# What one oxidoreductase surface asks of a small binder

The target is an oxidoreductase from Gammaproteobacteria, possibly one domain of the full protein.

Target sequence: MDNTISIINGAAHYDPNDHWQLVLDDEVIPEGINAVVSWVRWQQCASDRARAKNYYGVVLAPDDDPAILVNELAKIPLIALQFPSFRDGRAYSQATVLRTRYHFQGDLRAVGDVLRDQLSLMRHCGFSSFKVREDKPVCDALKGLEVFDKIYARSVTHPQPRFRRSATGDN

Starting binder, a minibinder of 81 residues: MERLSREEIRERVREILREAIRRARETDDGDEVLEVMFDMRSKVVELVPEDDSDFFSDLMLEAQSLLVEAHEEAVAERARQ

Folding the sequences together gives this model.
Amino acid sequence: MDNTISIINGAAHYDPNDHWQLVLDDEVIPEGINAVVSWVRWQQCASDRARAKNYYGVVLAPDDDPAILVNELAKIPLIALQFPSFRDGRAYSQATVLRTRYHFQGDLRAVGDVLRDQLSLMRHCGFSSFKVREDKPVCDALKGLEVFDKIYARSVTHPQPRFRRSATGDN
Amino acid sequence: MERLSREEIRERVREILREAIRRARETDDGDEVLEVMFDMRSKVVELVPEDDSDFFSDLMLEAQSLLVEAHEEAVAERARQ
């Protein structure tokens, strides 16, 4: 079952047609999918990426420094950040750095042990899509994002989350 | 840390939530409310065993809902003054 939620035009949507798939370094990349691969493999696949009909994304391990991606950010449509456990907080920091310091504009995706209660916190840090654990109902996951919407709903202007405020921070 | 029963965890979470509500009621800034929510989650996650993540998630979603409701109530009350 595919439990992908995406933020599109500021609103959360269940995405039943998500084509992104993590592909391990020792696996053959299937045809017809958008492959999410390690940074090392991303670099090795430059010719394949240039010829491919489908997109390639990058997955970072929790210990990877997002700075390794900075010279290629414009070419990367999706970066996946890993939550090995719902207790792990390292990916929140990676997301904040990618959005506020490096100004990544593509899709920033939470994968792994992603629970419904994390979604508003992840959105606050700049995540734009979420692969929620397969054993959780997607409709309940959308409820986890309602908290974020309620907090910012008072403004007649569209509220600016933390990562966008930092991006304007020439002040 | 010794393994707590679900009932014991709920009681401790109520105390954590009470303090989080106090903080969330004192601000109009949504970023501060989400920071309070981060702090609350970091405390609750230490109480719940790794193998009981369904209980954790349900408990946290309920706590988040109550926190936001209290924040909205305080903001509305200040706006009427």
């Amino acid at each position: 079952m595919d439990n992908t939620i995406s933020i599109i035009n500021g609103a959360a949507h269940y995405d039943p047609n998500d084509h992104w798939q993590l592909v391990l370094d020792d696996e053959v990349i299937p045809e017809g999918i958008n492959a999410v691969v390690s940074w090392v493999r991303w670099q090795q696949c430059a010719s394949d990426r240039a010829r491919a009909k489908n997109y390639y994304g990058v997955v970072l391990a929790p210990d990877d420094d997002p700075a390794i991606l900075v010279n290629e950010l414009a070419k990367i449509p999706l970066i996946a950040l890993q939550f090995p456990s719902f207790r792990d907080g390292r990916a929140y920091s990676q997301a904040t750095v990618l959005r506020t310091r490096y100004h990544f504009q593509g899709d920033l995706r939470a994968v792994g042990d992603v629970l419904r209660d994390q979604l508003s916190l992840m959105r606050h840090c700049g995540f734009s899509s979420f692969k929620v654990r397969e054993d959780k109902p997607v409709c309940d996951a959308l409820k986890g994002l309602e908290v974020f919407d309620k907090i910012y709903a008072r403004s007649v202007t569209h509220p600016q989350p933390r990562f966008r405020r930092s991006a304007t921070g020439d002040n | 840390m010794e393994r707590l029963s679900r009932e014991e965890i709920r009681e401790r979470v109520r105390e954590i939530l009470r303090e989080a509500i106090r903080r969330a009621r004192e601000t109009d800034d949504g970023d501060e409310v989400l920071e309070v929510m981060f702090d609350m989650r970091s405390k609750v996650v230490e109480l719940v065993p790794e193998d009981d993540s369904d209980f954790f998630s349900d408990l946290m979603l309920e706590a988040q809902s109550l926190l936001v409701e209290a924040h909205e109530e305080a903001v509305a009350e200040r706006a009427r003054q």

Every structure here, and every gain or loss in binding, is a computer prediction and not a laboratory measurement.

## Phe56Trp

The first step makes a single mutation, Phe56Trp, in the binder's third helix. Predicted affinity falls sharply, so the starting design remains the baseline. Phe56 lies against the target's Phe86. Trp56 keeps that contact and adds packing and a hydrogen bond to the target's Asp117. Elsewhere, though, the second helix loses contacts with the target: Asp31 and Leu34 both let go of Tyr152, and Glu35 loses its hydrogen bond to His124. The larger ring may be hard to fit without disturbing its surroundings, but the contacts alone don't account for so large a drop.

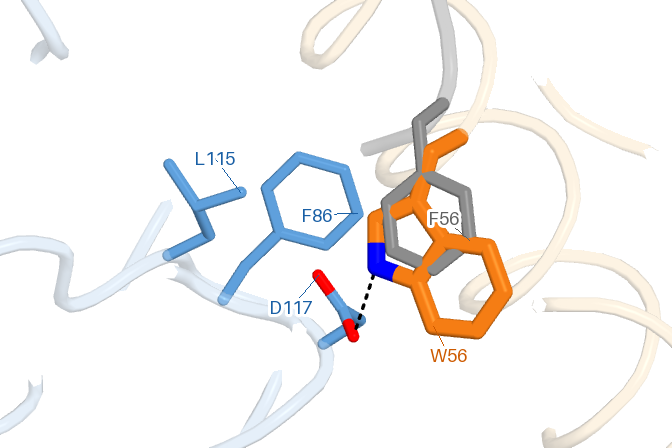
Close-up of Phe56Trp with the target's Phe86, Leu115 and Asp117; the old side chain is gray, the new one orange and the target's residues blue. In every panel, a dashed line is a polar contact in that particular model; only those that persist from model to model count as bonds in the text.

## Glu35Asp

Glu35Asp shortens an acidic side chain on the second helix by one carbon. Predicted affinity stays about level, and the baseline is unchanged. Glu35 has a hydrogen bond to the target's His124 and a salt bridge with its Arg162; Asp35 keeps only the salt bridge. The preserved negative charge probably matters more here than the lost hydrogen bond.

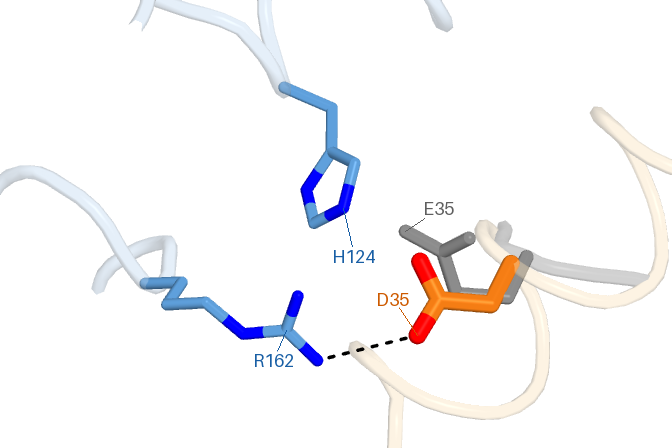
Close-up of Glu35Asp with the target's His124 and Arg162.

## Asp31Trp + Glu46Gln + His71Ser

Three mutations arrive together: Asp31Trp and Glu46Gln on the second helix, and His71Ser on the third. Predicted affinity falls, and the baseline stands. Asp31 forms a salt bridge with the target's Arg165 and a hydrogen bond to Tyr152. Trp31 gives up both, packing instead against His124, Tyr152 and Pro159 and bonding to the backbone of Gln160. Ser71 gains a hydrogen bond to the target's Arg154, while Gln46 loses what little contact Glu46 had. Removing a negative charge beside arginines is a likely cost, though the step doesn't separate the three mutations.

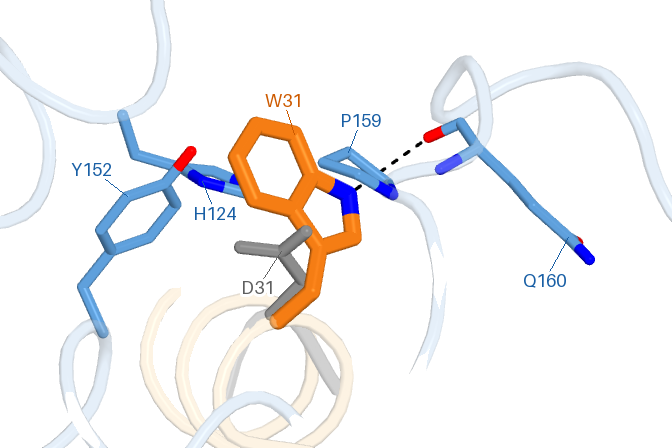
Close-up of Asp31Trp, with the old binder laid onto the new pose, and the target's His124, Tyr152, Pro159 and Gln160.

## Gly30Pro + Leu34Phe + Glu35Asp

This step combines Gly30Pro, Leu34Phe and Glu35Asp, all near the start of the second helix. Predicted affinity rises, and all three mutations carry forward into a new baseline. Gly30 offers almost no surface to the target, whereas Pro30 rests against Ile151, Tyr152, Ser155 and His158. Leu34 already touches His124, Phe148, Ile151 and Tyr152; Phe34 keeps those and reaches Ser120 and Leu121 as well. Asp35 no longer holds a steady contact. Added nonpolar surface at positions 30 and 34 may explain the gain, but the two can't be told apart. Glu35Asp made little difference when tried alone.

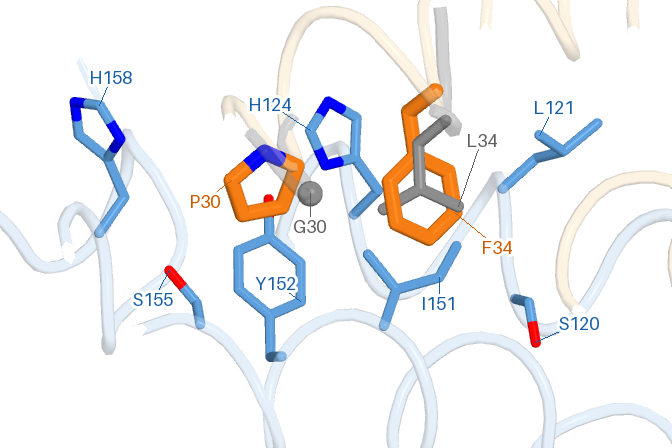
Close-up of Leu34Phe and Gly30Pro with the target's Ser120, Leu121, His124, Ile151, Tyr152, Ser155 and His158.

## Phe34Thr + Val45Trp + Glu50Trp

Phe34Thr and Val45Trp change the second helix, and Glu50Trp the loop after it. Predicted affinity drops a long way, leaving the baseline as it was. Thr34 retains only His124 and a hydrogen bond to Tyr152 from the broad set of contacts made by Phe34. Trp45 still touches the target's Arg87, but the binder's backbone there loses its hydrogen bond to that residue. Trp50 gives up a salt bridge with Arg87 and a hydrogen bond to Ser85. The combined loss of nonpolar contact and charge pairing probably hurts, with no way to divide the blame.

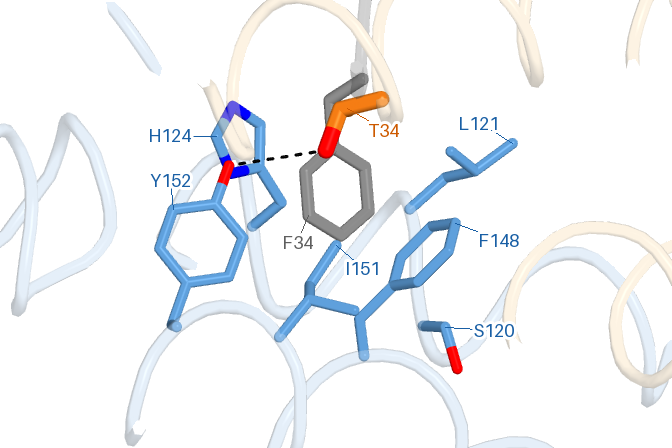
Close-up of Phe34Thr with the target's Ser120, Leu121, His124, Phe148, Ile151 and Tyr152.

## Arg41Ala + Ser57Ile + Leu61Val

Arg41Ala sits on the second helix, Ser57Ile and Leu61Val on the third. Together they bring a large fall in predicted affinity, and the baseline holds. Arg41 forms a salt bridge with the target's Asp117, bonds to the backbone of Phe86 and packs against Gln118; Ala41 is too short to replace any of this. Ile57 still touches Leu115, as Ser57 does, while Val61 loses most of Leu61's contact with Arg116 and Asp117. The binder also shifts on the target. Loss of the arginine's charge is a plausible contributor, but not an isolated one.

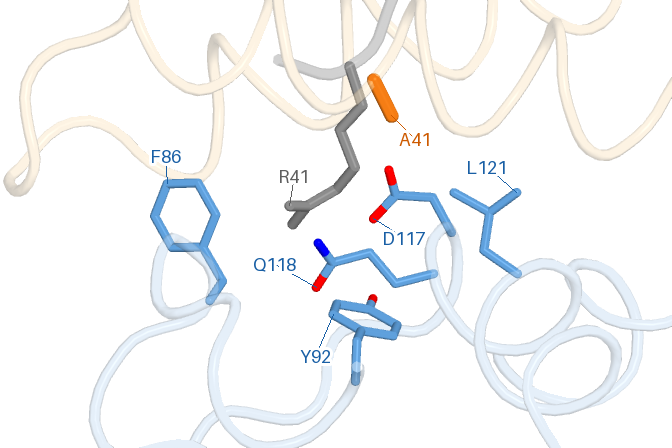
Close-up of Arg41Ala with the target's Phe86, Tyr92, Asp117, Gln118 and Leu121.

## Phe38Leu + Val45Ile + Glu72His

The mutations are Phe38Leu and Val45Ile on the second helix and Glu72His on the third. Predicted affinity falls steeply; the baseline does not change. Phe38 touches the target's Tyr92, Leu121 and Cys125, but Leu38 keeps only Leu121. Ile45 stays against Arg87, yet loses Phe86 and the backbone hydrogen bond to Arg87. His72 swaps a salt bridge with Arg154 for a hydrogen bond to the backbone of Lys150. The smaller, non-aromatic side chain at 38 may leave part of the site unfilled, though all three mutations could contribute.

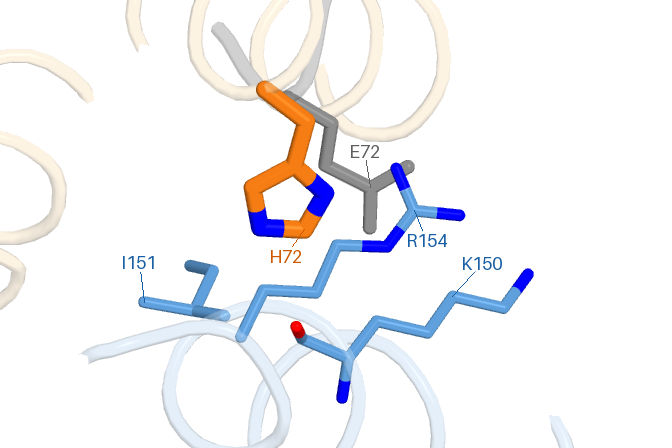
Close-up of Glu72His with the target's Lys150, Ile151 and Arg154.

## Ser57Asp

Ser57Asp places a negative charge on the third helix. Predicted affinity rises, and Asp57 joins the baseline. Ser57 only rests against the target's Leu115. Asp57 keeps that contact and adds salt bridges with Arg116 and Lys136, along with hydrogen bonds to the backbone of Arg116 and Asp117. It also lies near the like-charged Asp117, a possible drawback. Attraction to the two basic residues likely outweighs it, and because this mutation stands alone, the gain belongs to it.

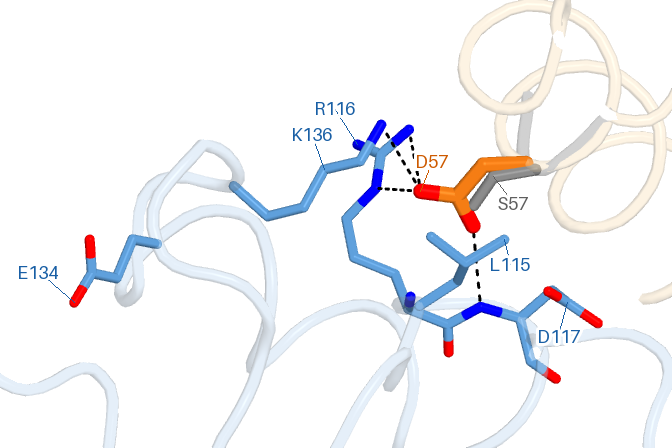
Close-up of Ser57Asp with the target's Leu115, Arg116, Asp117, Glu134 and Lys136.

## Pro30Ile + Gln64Lys + Glu69Asp

Pro30Ile sits at the start of the second helix, Gln64Lys and Glu69Asp on the third. Predicted affinity is essentially unchanged, so the baseline stays. Pro30 lies against the target's Tyr152, Ser155 and His158; Ile30 touches Ile151 and Tyr152. Lys64 trades a hydrogen bond to the backbone of Asp117 for one to Ser120, and Asp69 gains a salt bridge with Lys150. Meanwhile, Asp31 loses hydrogen bonds to His124 and Tyr152. Gains and losses may roughly cancel.

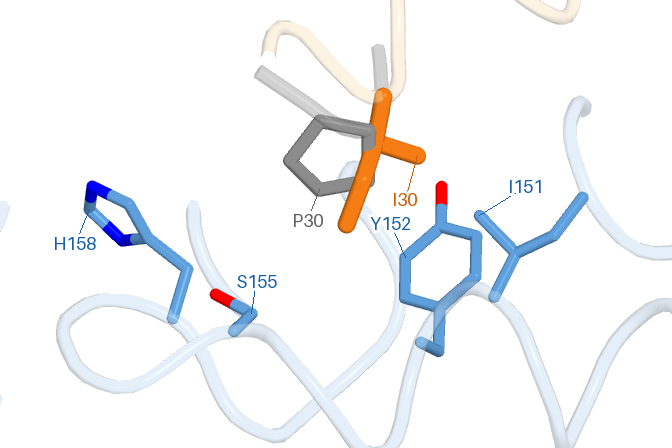
Close-up of Pro30Ile with the target's Ile151, Tyr152, Ser155 and His158.

## Met37Leu + Leu61Ile + Gln64Phe

Here Met37Leu changes the second helix, and Leu61Ile and Gln64Phe the third. There is no clear change in predicted affinity, and the baseline remains. Leu37 keeps the target's Leu121 but loses Val147. Ile61 preserves Leu61's contacts with Arg116 and Asp117. Phe64 replaces a hydrogen bond to the backbone of Asp117 with packing against Leu121. These are mostly exchanges of one nonpolar side chain for another, which may be why the total hardly moves.

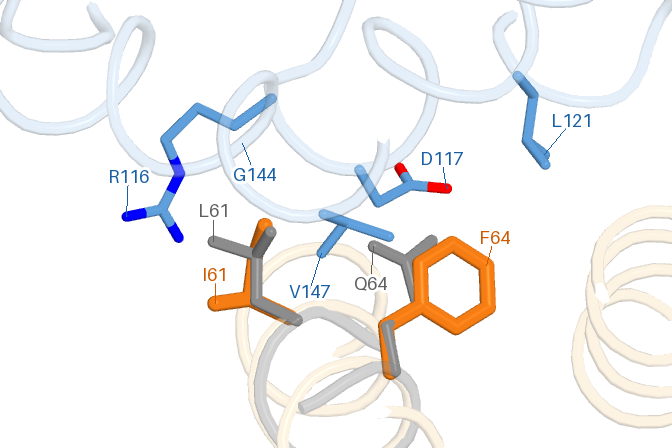
Close-up of Leu61Ile and Gln64Phe with the target's Arg116, Asp117, Leu121, Gly144 and Val147.

## Asp31Trp + Phe34Ser + Glu72Tyr

Asp31Trp and Phe34Ser alter the second helix, and Glu72Tyr the third. Predicted affinity falls by a large margin, and the baseline is kept. In the baseline, Asp31 forms salt bridges with the target's Arg162 and Arg165; Trp31 has neither and packs only against Ser155. Ser34 is left with His124 alone. Tyr72 loses Arg154 but gains a hydrogen bond to the backbone of Ile151. Losing acidic and aromatic contacts together is a reasonable explanation, without showing which matters more.

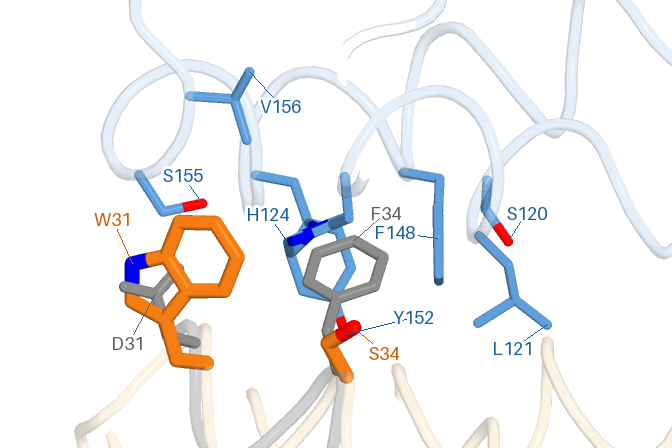
Close-up of Asp31Trp and Phe34Ser with the target's Ser120, Leu121, His124, Phe148, Tyr152, Ser155 and Val156.

## Glu72Phe

Glu72Phe tests position 72 by itself. Predicted affinity holds about steady, and Glu72 stays in the baseline. Glu72 has a salt bridge with the target's Arg154. Phe72 gives that up, but still packs against Arg154 and adds Lys150 and Ile151. The extra nonpolar contact probably compensates for the lost charge pair.

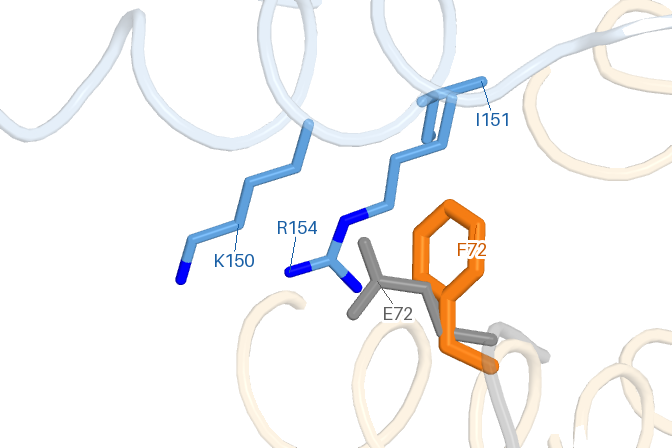
Close-up of Glu72Phe with the target's Lys150, Ile151 and Arg154.

## Val33Gly + Phe38Val + Arg41His

All three mutations, Val33Gly, Phe38Val and Arg41His, fall on the second helix. Predicted affinity plunges, and the baseline is untouched. Gly33 loses Val33's contact with the target's Ile151, and Val38 loses all of Phe38's contacts with Tyr92, Leu121 and Cys125. His41 keeps a hydrogen bond to Asp117 and packs against Leu121, but lacks the arginine's salt bridge and its bond to the backbone of Phe86. The helix probably gives up too much nonpolar surface, though the share due to each mutation is unknown.

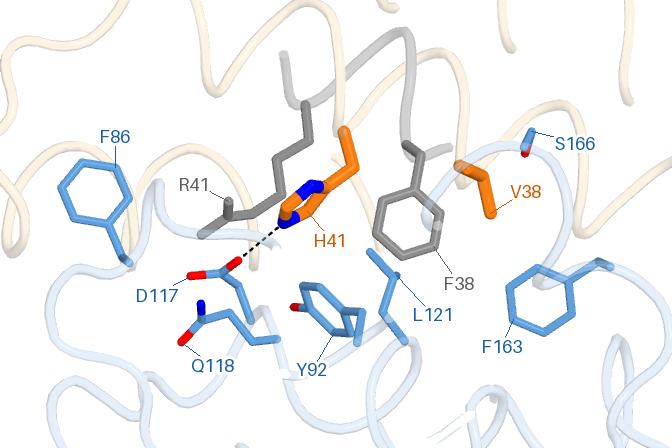
Close-up of Arg41His and Phe38Val with the target's Phe86, Tyr92, Asp117, Gln118, Leu121, Phe163 and Ser166.

## Ser42Asp + Leu61Ile + Ser65Glu

Ser42Asp lies on the second helix, Leu61Ile and Ser65Glu on the third. Predicted affinity barely differs, so nothing carries forward. Positions 42 and 65 have no steady contact with the target before or after. Ile61 again keeps Arg116 and Asp117. With so little altered at the interface, a flat result is unsurprising.

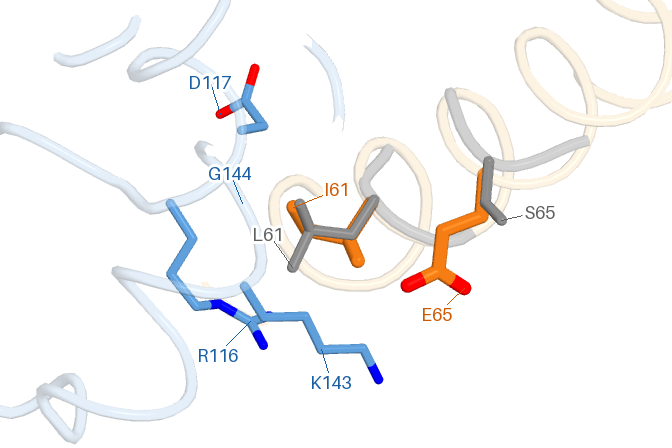
Close-up of Leu61Ile and Ser65Glu with the target's Arg116, Asp117, Lys143 and Gly144.

## Asp57Glu

Asp57Glu lengthens the acidic side chain at position 57. Predicted affinity is about the same, and the baseline keeps Asp57. Glu57 retains the salt bridges with the target's Arg116 and Lys136, although the neighboring Asp58 loses its own with Arg116. Either acid appears to suit this basic patch, presumably because the charge is the same.

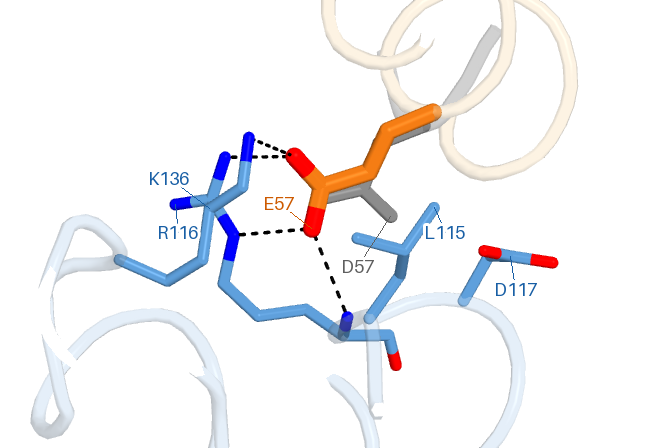
Close-up of Asp57Glu with the target's Leu115, Arg116, Asp117 and Lys136.

## Phe34Trp

Phe34Trp exchanges one aromatic side chain for a larger one. Predicted affinity shows no clear change, and Phe34 remains. Trp34 keeps every contact of Phe34 and adds hydrogen bonds to the target's His124 and Tyr152, while Asp31 loses its bonds to those same two residues. That trade may explain the balance.

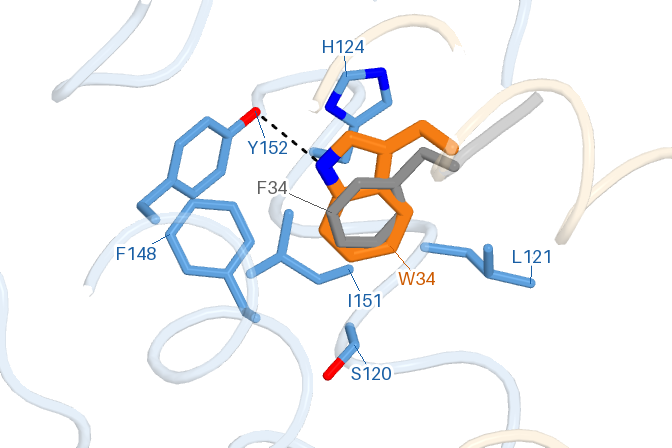
Close-up of Phe34Trp with the target's Ser120, Leu121, His124, Phe148, Ile151 and Tyr152.

## Asp57Arg

Asp57Arg reverses the charge at position 57. Predicted affinity falls heavily, and the baseline keeps Asp57. Arg57 still touches the target's Leu115, but both salt bridges vanish and its positive charge now sits near Lys136. Nearby, Asp54 and Asp58 also lose salt bridges with Lys136 and Arg116. Repulsion between like charges is the likely reason.

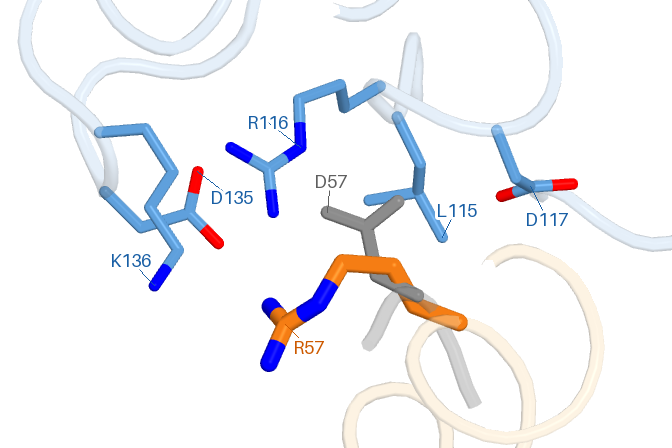
Close-up of Asp57Arg with the target's Leu115, Arg116, Asp117, Asp135 and Lys136.

## The best design

The overall best design is the start plus Gly30Pro, Leu34Phe, Glu35Asp and Ser57Asp. Its predicted affinity is far above that of the starting binder.

Final binder: MERLSREEIRERVREILREAIRRARETDDPDEVFDVMFDMRSKVVELVPEDDSDFFDDLMLEAQSLLVEAHEEAVAERARQ

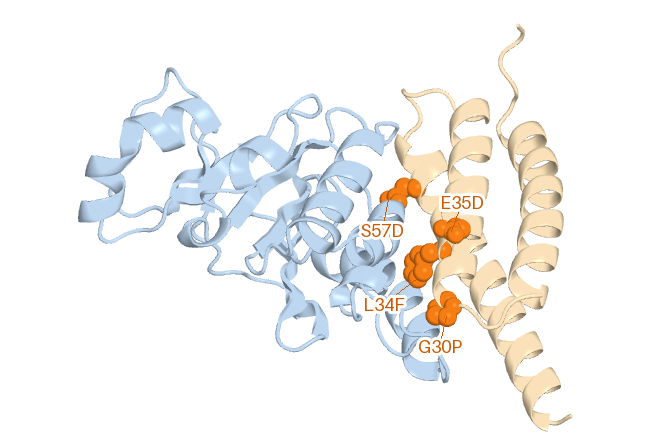
The whole final complex, with the target in pale blue, the binder in pale orange and the side chains that differ from the start as orange spheres.

## What this target wants from a binder

The predictions favor a second helix that presents nonpolar, preferably aromatic, side chains to the target. Position 34 suits Phe or Trp, set among Leu121, Phe148, Ile151 and Tyr152; small polar replacements appear only in combinations that lose badly. Phe38 also looks worth keeping, since Leu and Val both feature in poor combinations. On the third helix, Phe56 is favored over Trp, a reminder that a bigger ring is not always better.

Charge should oppose charge. Position 57 wants an acid, Asp or Glu, facing the target's Arg116 and Lys136, and Arg there is clearly unfavorable. Asp31 seems to do similar work beside Arg162 and Arg165, while Arg41 answers Asp117; the evidence for both comes from grouped mutations, so it is less certain.

Other positions look more forgiving. Position 72 accepts Phe in place of Glu, position 35 accepted Asp for Glu in the starting design, and Ile at 61 appears only in combinations that hold steady. The predictions advise against shrinking the aromatic contacts, placing positive charge near Lys136, or trading the acid at 31 for a bulky ring.